The target is single-stranded DNA-binding protein, and the binder is a nanobody. Every structure and outcome here is a computed prediction, with nothing measured in an assay.

Target sequence: MADFLKTDYSNNTGGNFEPVPTGNYEMIINNAQEQATKNGAESLQIDLLVRNDLDKVPGLAETNAKYHNRHVFVDNWKRKATNQYDLEGFQYILQAAGVPEGTPLKTVQDFMKLITGAAVKVYVKQEEDSYNGKTTLKNRVAPWNFETSDYPQIQHVYKDKRPAAGNSQTAKPTQSAPQSTKDPFANTGNSVDISDDDLPF

Starting nanobody: EVQLVESGGGLVQAGGSLRLFCAASGFPVRNNLMAWLRQAPGKRREWVALIFISGYLAYADSVKDRFTISRDNAKNTVSLQMNSLKPEDTAIYFCARILAPDKYLWGQGTQVTVSS

Computed backbone of the complex, before any changes:
Amino acid sequence: MADFLKTDYSNNTGGNFEPVPTGNYEMIINNAQEQATKNGAESLQIDLLVRNDLDKVPGLAETNAKYHNRHVFVDNWKRKATNQYDLEGFQYILQAAGVPEGTPLKTVQDFMKLITGAAVKVYVKQEEDSYNGKTTLKNRVAPWNFETSDYPQIQHVYKDKRPAAGNSQTAKPTQSAPQSTKDPFANTGNSVDISDDDLPF
Amino acid sequence: EVQLVESGGGLVQAGGSLRLFCAASGFPVRNNLMAWLRQAPGKRREWVALIFISGYLAYADSVKDRFTISRDNAKNTVSLQMNSLKPEDTAIYFCARILAPDKYLWGQGTQVTVSS
């Protein structure tokens, strides 16, 4: 006769909407995917994951040690005038991921696969964003803020259990949902203005 | 200590096949961009095959469809299967861990000689 469960959301904390403080973070490129807003603006979104294997590094005490496992989402918008990505920006990210000069990429999907799993050092800025009388904090990362990692040996432990060694496939889209919100834009949707004034030309 | 040791080189007739092995120690190959490069007499060292952390593979045009890079994460090895070998494939072959576009860690190399 007793109910199995009565809904009570008072202990449900939303995802951590507070961005990370400005600083240099050692990160993994956890995922990259193309997406679009309801108004058709297209982005290649990079999911940067703060590594949890560097907590004892003194120079990272205020960044990685405090904010490990946090995600920072970076949008690379197509230019309004051409509906094409800024390929100069991609060159910075490829260089940071250690990709050799002259590596051919045929498609944007190749770019996304090629960088996934790489360790990178990223300068992340925290900035105020005021819109319609509201002030929020957001993280901003420019492509030139990507640099090669100082700690290329990855010993990060992923929250969702990975299959045994030998799984060389791209990280599966089935990453545990706890880091995802109601839709893919929830983590970045609040940082995307309804007016796309910030889109590159 | 980080170390890469290549093996499997030798003399082979044109059209033949050879498999190179790279044993890595001091780091897991699964978490690193790994490569095979080669240096022919009088030429620059050039990459021929790459295996990215994600498992994505890239090949130089000169070896595409003839060479196959693979890794064995359990044995911590990287391999290069070379088929349809040509005399111009004669070179010292190096296994490499790529830390940055201009920063590589190499093994000592293994000689491959393809006779006509």

Residues are numbered sequentially along each chain, without an antibody numbering scheme. At the start, the nanobody's CDR2 lies against a largely nonpolar patch: Leu50 meets target Pro100, Phe52 meets Val99 and Leu114, and Ile53 meets Gly117. Ser54 hydrogen-bonds to the backbone of target Lys113, while Tyr56 rests against a helix and bonds to its Asp110. In CDR1, Phe27 touches target Gln153 and Asn31 bonds to the Ile154 backbone. CDR3 reaches target Gln95, Gly98, Pro100, Thr148 and Pro152, and framework Trp47 bonds to the Glu101 backbone. Each mutant is made from and compared with the incumbent, the best design so far.

Is the L33Q/Y56F/A100S mutant a stronger binder?

Result: Yes, it is predicted to be far stronger, and it becomes the incumbent. In CDR1, Leu33 only grazes the target, whereas Gln33 hydrogen-bonds to the backbone of Ala97. Phe56 gives up the tyrosine's bond to target Asp110 but still lies against Asp110, Lys113 and Leu114. Ser100 touches target Thr148 more lightly than alanine does. The pose also shifts, bringing Trp47 onto target Thr103 and Phe52 onto Pro100 and Thr103. The new backbone bond is a plausible contributor, but the substitutions share the credit.

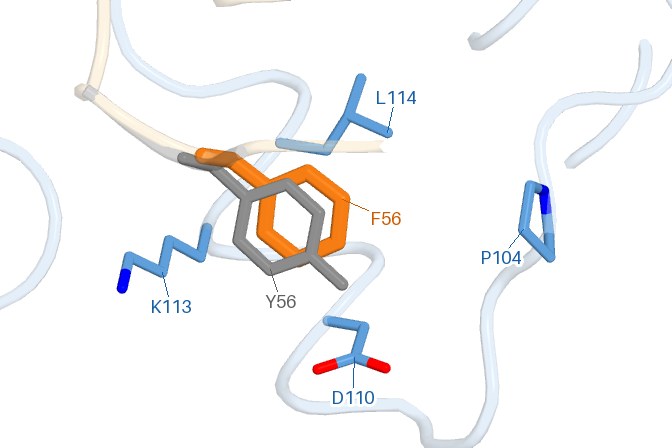
Y56F beside target Asp110, Lys113 and Leu114, with the old side chain gray, the new one orange and target residues blue. Dashes in these pictures mark polar contacts in a single prediction; only those that persist from model to model count as bonds in the text.

How would you characterise the binding of N32H/I53L?

Result: Predicted binding is severely impaired, and the incumbent stays. Asn32 in CDR1 lightly touches target Pro152 and Gln153, and Ile53 sits against Gly117. The mutant cannot be placed on the target reliably. Glycine has no side chain and lets a partner come close, so leucine's different branching may fit poorly, but the bulkier histidine could equally be responsible.

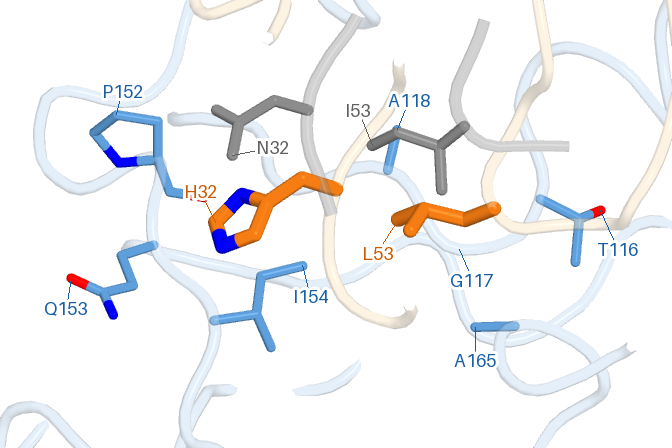
I53L and N32H, with target Gly117, Pro152 and Gln153.

Would I98V make a stronger or a weaker candidate?

Result: Much weaker, the prediction suggests, so it is dropped. Ile98 in CDR3 presses against the ring of target Pro100, and with valine no dependable binding arrangement emerges. Valine is similarly branched but one carbon shorter, which suggests that this hydrophobic contact needs isoleucine's full reach.

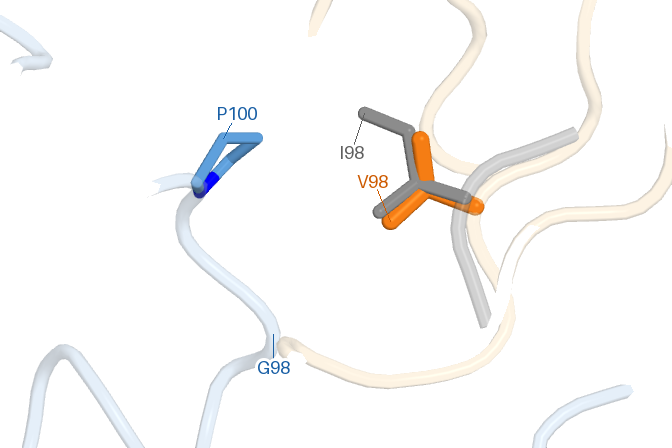
I98V laid onto the incumbent's pose, with target Gly98 and Pro100.

Would you expect P101S to destabilise the complex?

Result: No, the complex is predicted to be stabilised, and this mutant becomes the incumbent. The nanobody's Pro101 lies against target Gln95, Gly98 and Val99, while serine keeps close contact only with Gln95. Less packing does not explain a gain. Removing proline's backbone constraint may let CDR3 settle more comfortably.

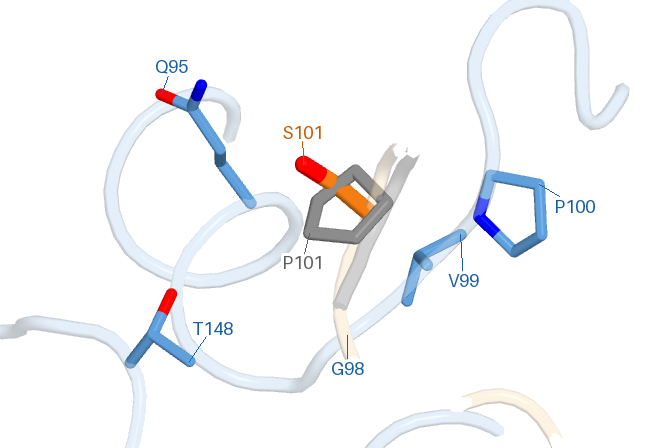
P101S near target Gln95, Gly98 and Val99.

What effect does P28T have on affinity?

Result: There is no discernible effect on predicted affinity, and the incumbent stands. Pro28 in CDR1 just brushes target Gln153, and threonine makes no lasting contact. So marginal a touch probably contributes little.

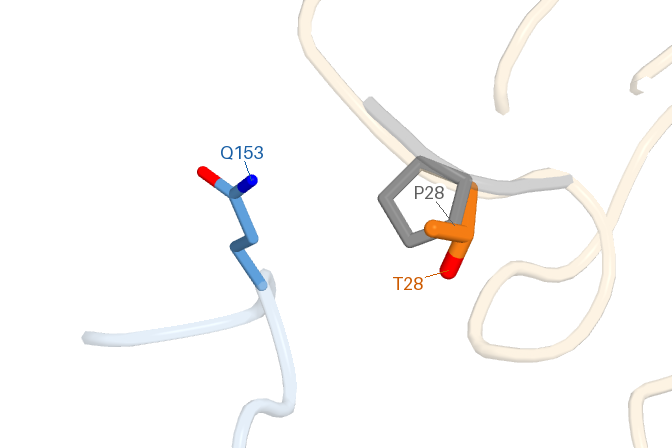
P28T near target Gln153.

Is the L50D mutant a stronger binder?

Result: No, it is predicted to be far weaker and is discarded. Leu50 nestles against target Pro100 and Thr103, whereas the aspartate mutant finds no convincing position. A carboxylate here would probably have to shed water against a largely nonpolar surface, with no positive charge to compensate.

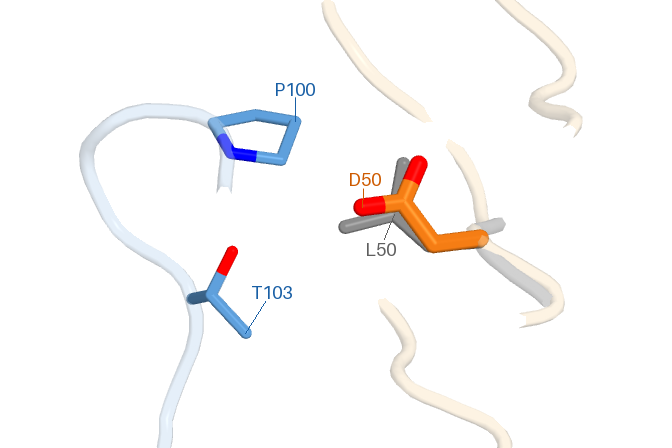
L50D laid onto the incumbent's pose, with target Pro100 and Thr103.

How does binding turn out for F27T/D102T?

Result: Predicted binding improves, and both substitutions enter the incumbent. Threonine at 27 skims target Gln153, just as phenylalanine does by this stage, and neither aspartate nor threonine at 102 in CDR3 holds a contact. What is new is a hydrogen bond from the backbone of the nanobody's Gly26 to Gln153. Losing the large ring may let CDR1 approach differently, though removing the charge at 102 could also matter.

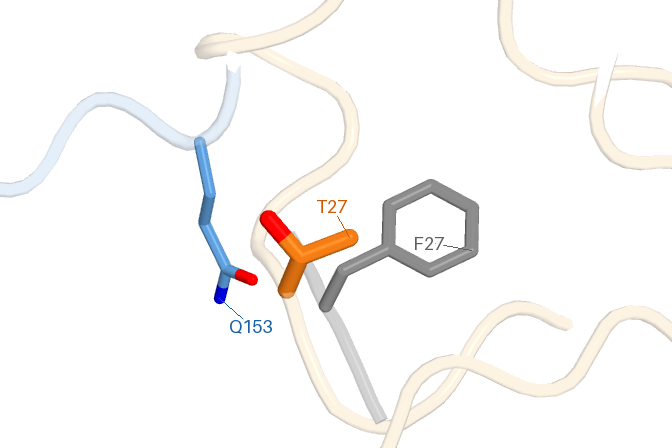
F27T beside target Gln153.

Would Y59I be a stronger or a weaker candidate?

Result: Neither; it seems equivalent in the prediction and is not kept. Tyr59, at the end of CDR2, grazes target Pro104, and isoleucine loses even that. The aromatic ring appears dispensable at this edge of the interface.

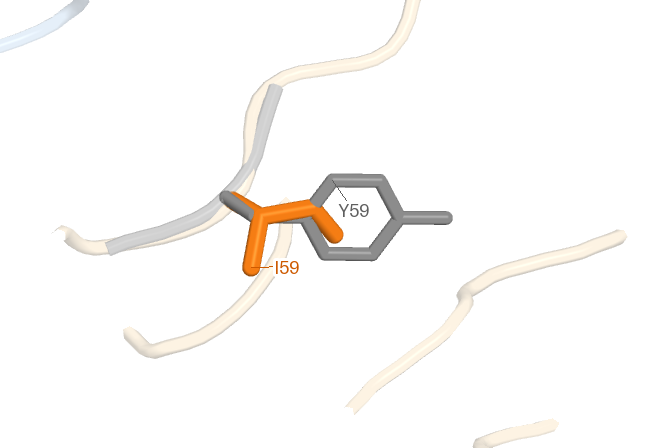
Y59I, with no target residue close enough to be drawn.

Would you expect Y104W to destabilise the complex?

Result: Yes, the complex is predicted to be less stable, so Tyr104 stays in CDR3. Tryptophan turns a faint touch on target Pro100 into firmer packing, and the nanobody's Leu99 gains contact with target Pro152. These additions do not account for the decline. Perhaps the larger ring system is awkward for the loop to accommodate.

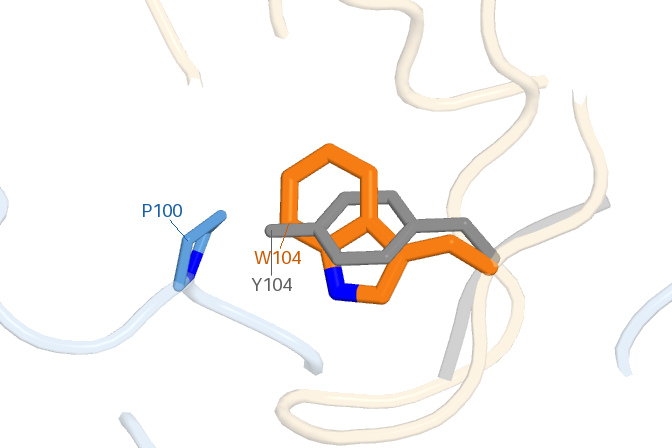
Y104W beside target Pro100.

What does N31L do to affinity?

Result: Predicted affinity is essentially unchanged, and the incumbent remains. Asn31 hydrogen-bonds to the backbone of target Ile154. Leucine is similar in size but has no polar side-chain group, and only brushes that residue. The bond therefore seems expendable, perhaps because water can take its place.

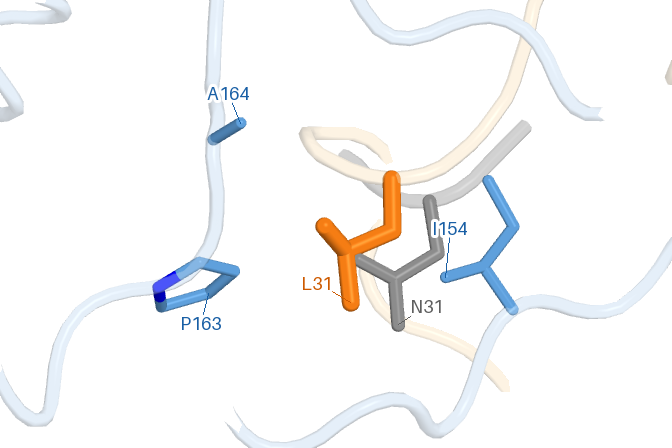
N31L near target Ile154, Pro163 and Ala164.

Does T27S give a stronger binder?

Result: No, it is predicted to bind about as well, so Thr27 is retained. Serine sits closer against target Gln153. The nanobody's Asn31 gains a hydrogen bond to target Arg162, but its Arg30 also comes up against that arginine, bringing positive charges together. These effects may cancel, or simply matter little.

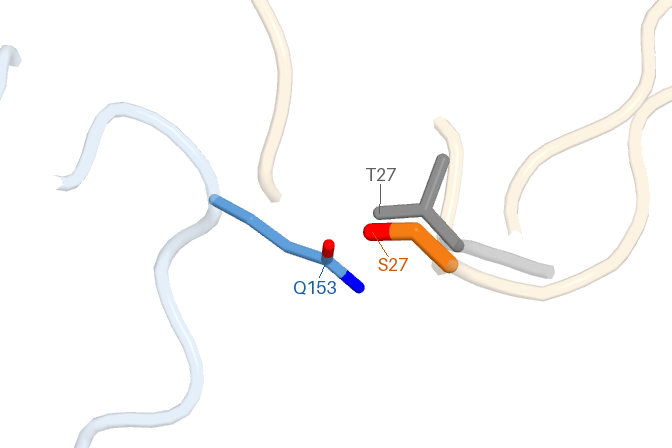
T27S beside target Gln153.

How would you characterise the binding of I53A/Y59H?

Result: Predicted binding is badly impaired, and neither substitution is kept. The incumbent has Ile53 against target Gly117 and Tyr59 just reaching Pro104, while the mutant's placement is uncertain. Since position 59 tolerates isoleucine, the lost bulk at 53 is the likelier cause, although histidine at 59 is not tested alone.

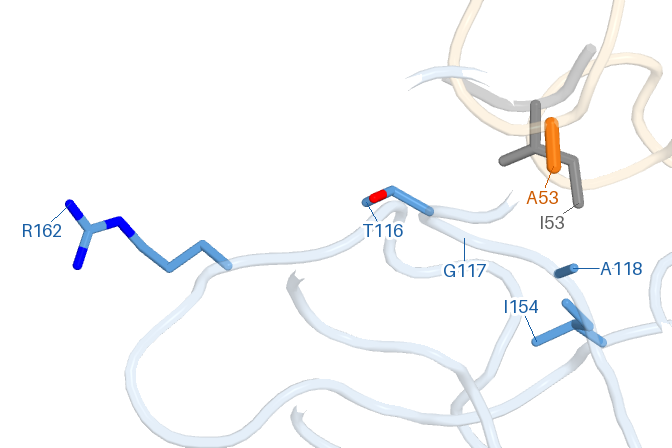
I53A with target Thr116, Gly117 and Ala118.

Would Q33E/S100A/S101P be a stronger or a weaker candidate?

Result: Far weaker, by prediction, and the incumbent holds. No trustworthy complex emerges. Gln33 bonds to the backbone of target Ala97, while Ser100 and Ser101 make only light contacts around Gly98. Alanine and proline restore starting residues that are compatible with a bound pose, so suspicion falls on Glu33, which is charged and lacks glutamine's hydrogen-bond donor. The reversions may add to the loss.

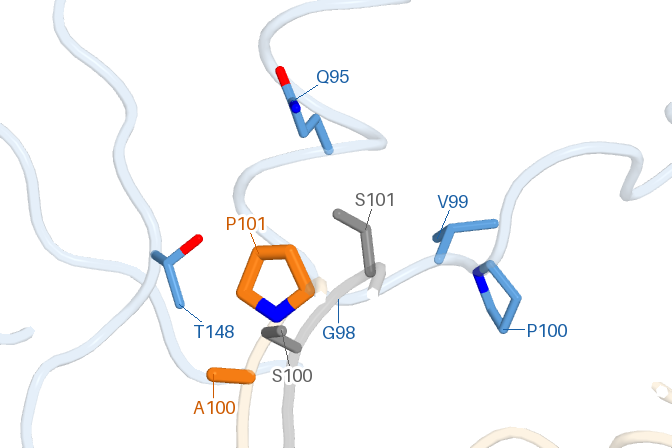
S101P and S100A laid onto the incumbent's pose, with target Gln95, Gly98 and Thr148.

Would you expect Y104F to destabilise the complex?

Result: No, predicted stability stays about the same, and tyrosine is retained. Phenylalanine lies more firmly against target Pro100, and the hydroxyl appears unnecessary. As with tryptophan, closer packing from this position brings no benefit, but a single ring is tolerated.

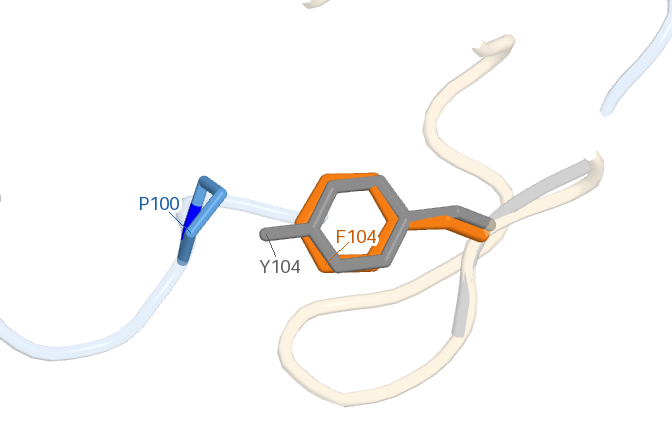
Y104F beside target Pro100.

How does G26A/F56Y/S100N affect affinity?

Result: Predicted affinity decreases, and the mutant is set aside. With alanine at 26, the backbone bond to target Gln153 fades to a light touch. Tyr56 covers target Asp110, Lys113 and Leu114 as phenylalanine does, without recovering its original bond to Asp110. Asn100, like serine, grazes target Gly98 and Thr148. Glycine's flexibility may be what permits the Gln153 bond, but its role is not isolated.

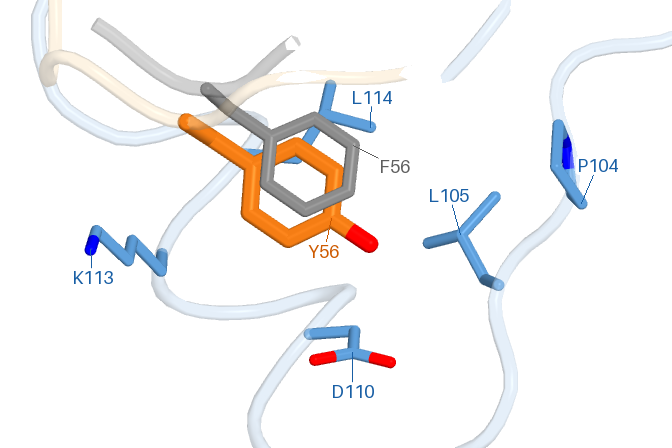
F56Y against target Asp110, Lys113 and Leu114.

Is the N31H/F52Y/L99P mutant a stronger binder?

Result: No, it is predicted to be much weaker, and the incumbent is unchanged. The mutant has no reliable placement. In the incumbent, Asn31 bonds to target Ile154, Leu99 skims Thr148 and Pro152, and Phe52 sits among Val99, Pro100, Thr103 and Leu114. A hydroxyl could be costly in that nonpolar setting, and proline could distort CDR3. Position 31 accepts leucine, making it a less obvious suspect, but the effects cannot be separated.

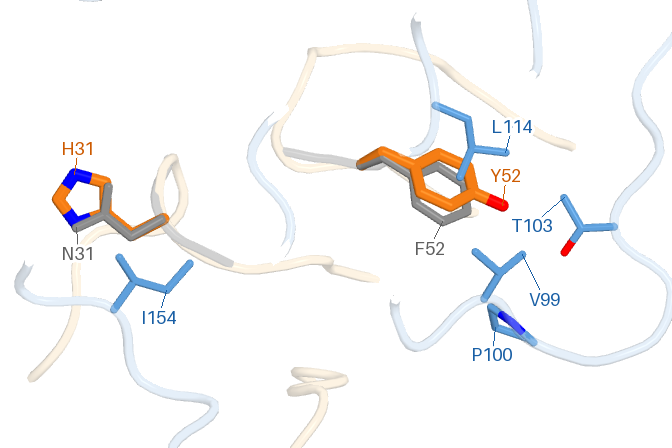
F52Y and N31H laid onto the incumbent's pose, with target Val99, Pro100, Thr103, Leu114 and Ile154.

The best design overall carries F27T/L33Q/Y56F/A100S/P101S/D102T. It is predicted to bind far better than the starting nanobody, with a confidently modelled interface.

Final nanobody: EVQLVESGGGLVQAGGSLRLFCAASGTPVRNNQMAWLRQAPGKRREWVALIFISGFLAYADSVKDRFTISRDNAKNTVSLQMNSLKPEDTAIYFCARILSSTKYLWGQGTQVTVSS

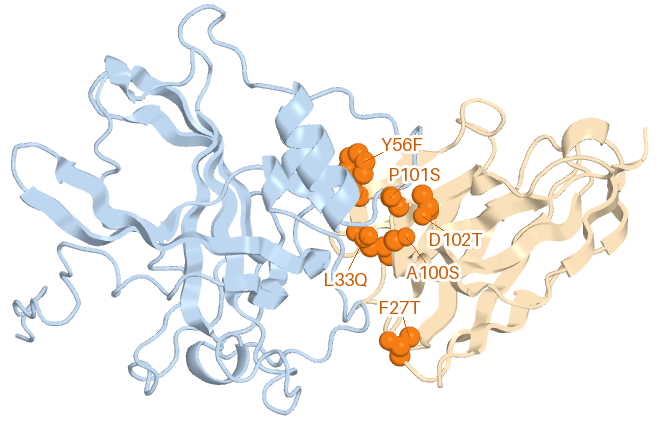
The whole final complex, with the target pale blue, the nanobody pale orange and side chains that differ from the start as orange spheres.

What does this target want from a binder?

The predictions favor a close hydrophobic fit around target Val99, Pro100, Thr103 and Leu114, supplied by the nanobody's Trp47, Leu50, Phe52 and Ile98. The clearest evidence is at 50, where aspartate loses the modelled pose, and at 98, where even valine does. Ile53 against target Gly117 and Phe56 against the helix extend this surface, though both are tested only in combinations.

Around that core, the favored design uses neutral polar groups to reach the target's backbone: Gln33 to Ala97, Ser54 to Lys113 and Trp47 to Glu101. It also has Gly26 bonding to target Gln153, a small polar residue at 27, serine in place of proline at 101, and uncharged threonine at 102. Positions 28, 31 and 59 each tolerate a substitution, and 104 accepts tyrosine or phenylalanine.

The predictions argue against putting charge into the nonpolar core, shortening its side chains or placing tryptophan at 104. Less certainly, they warn against glutamate at 33, tyrosine at 52, proline at 99 and replacing Gly26 or Ile53. Extra contact at the rim does not by itself improve predicted binding, so preserving the central fit comes first.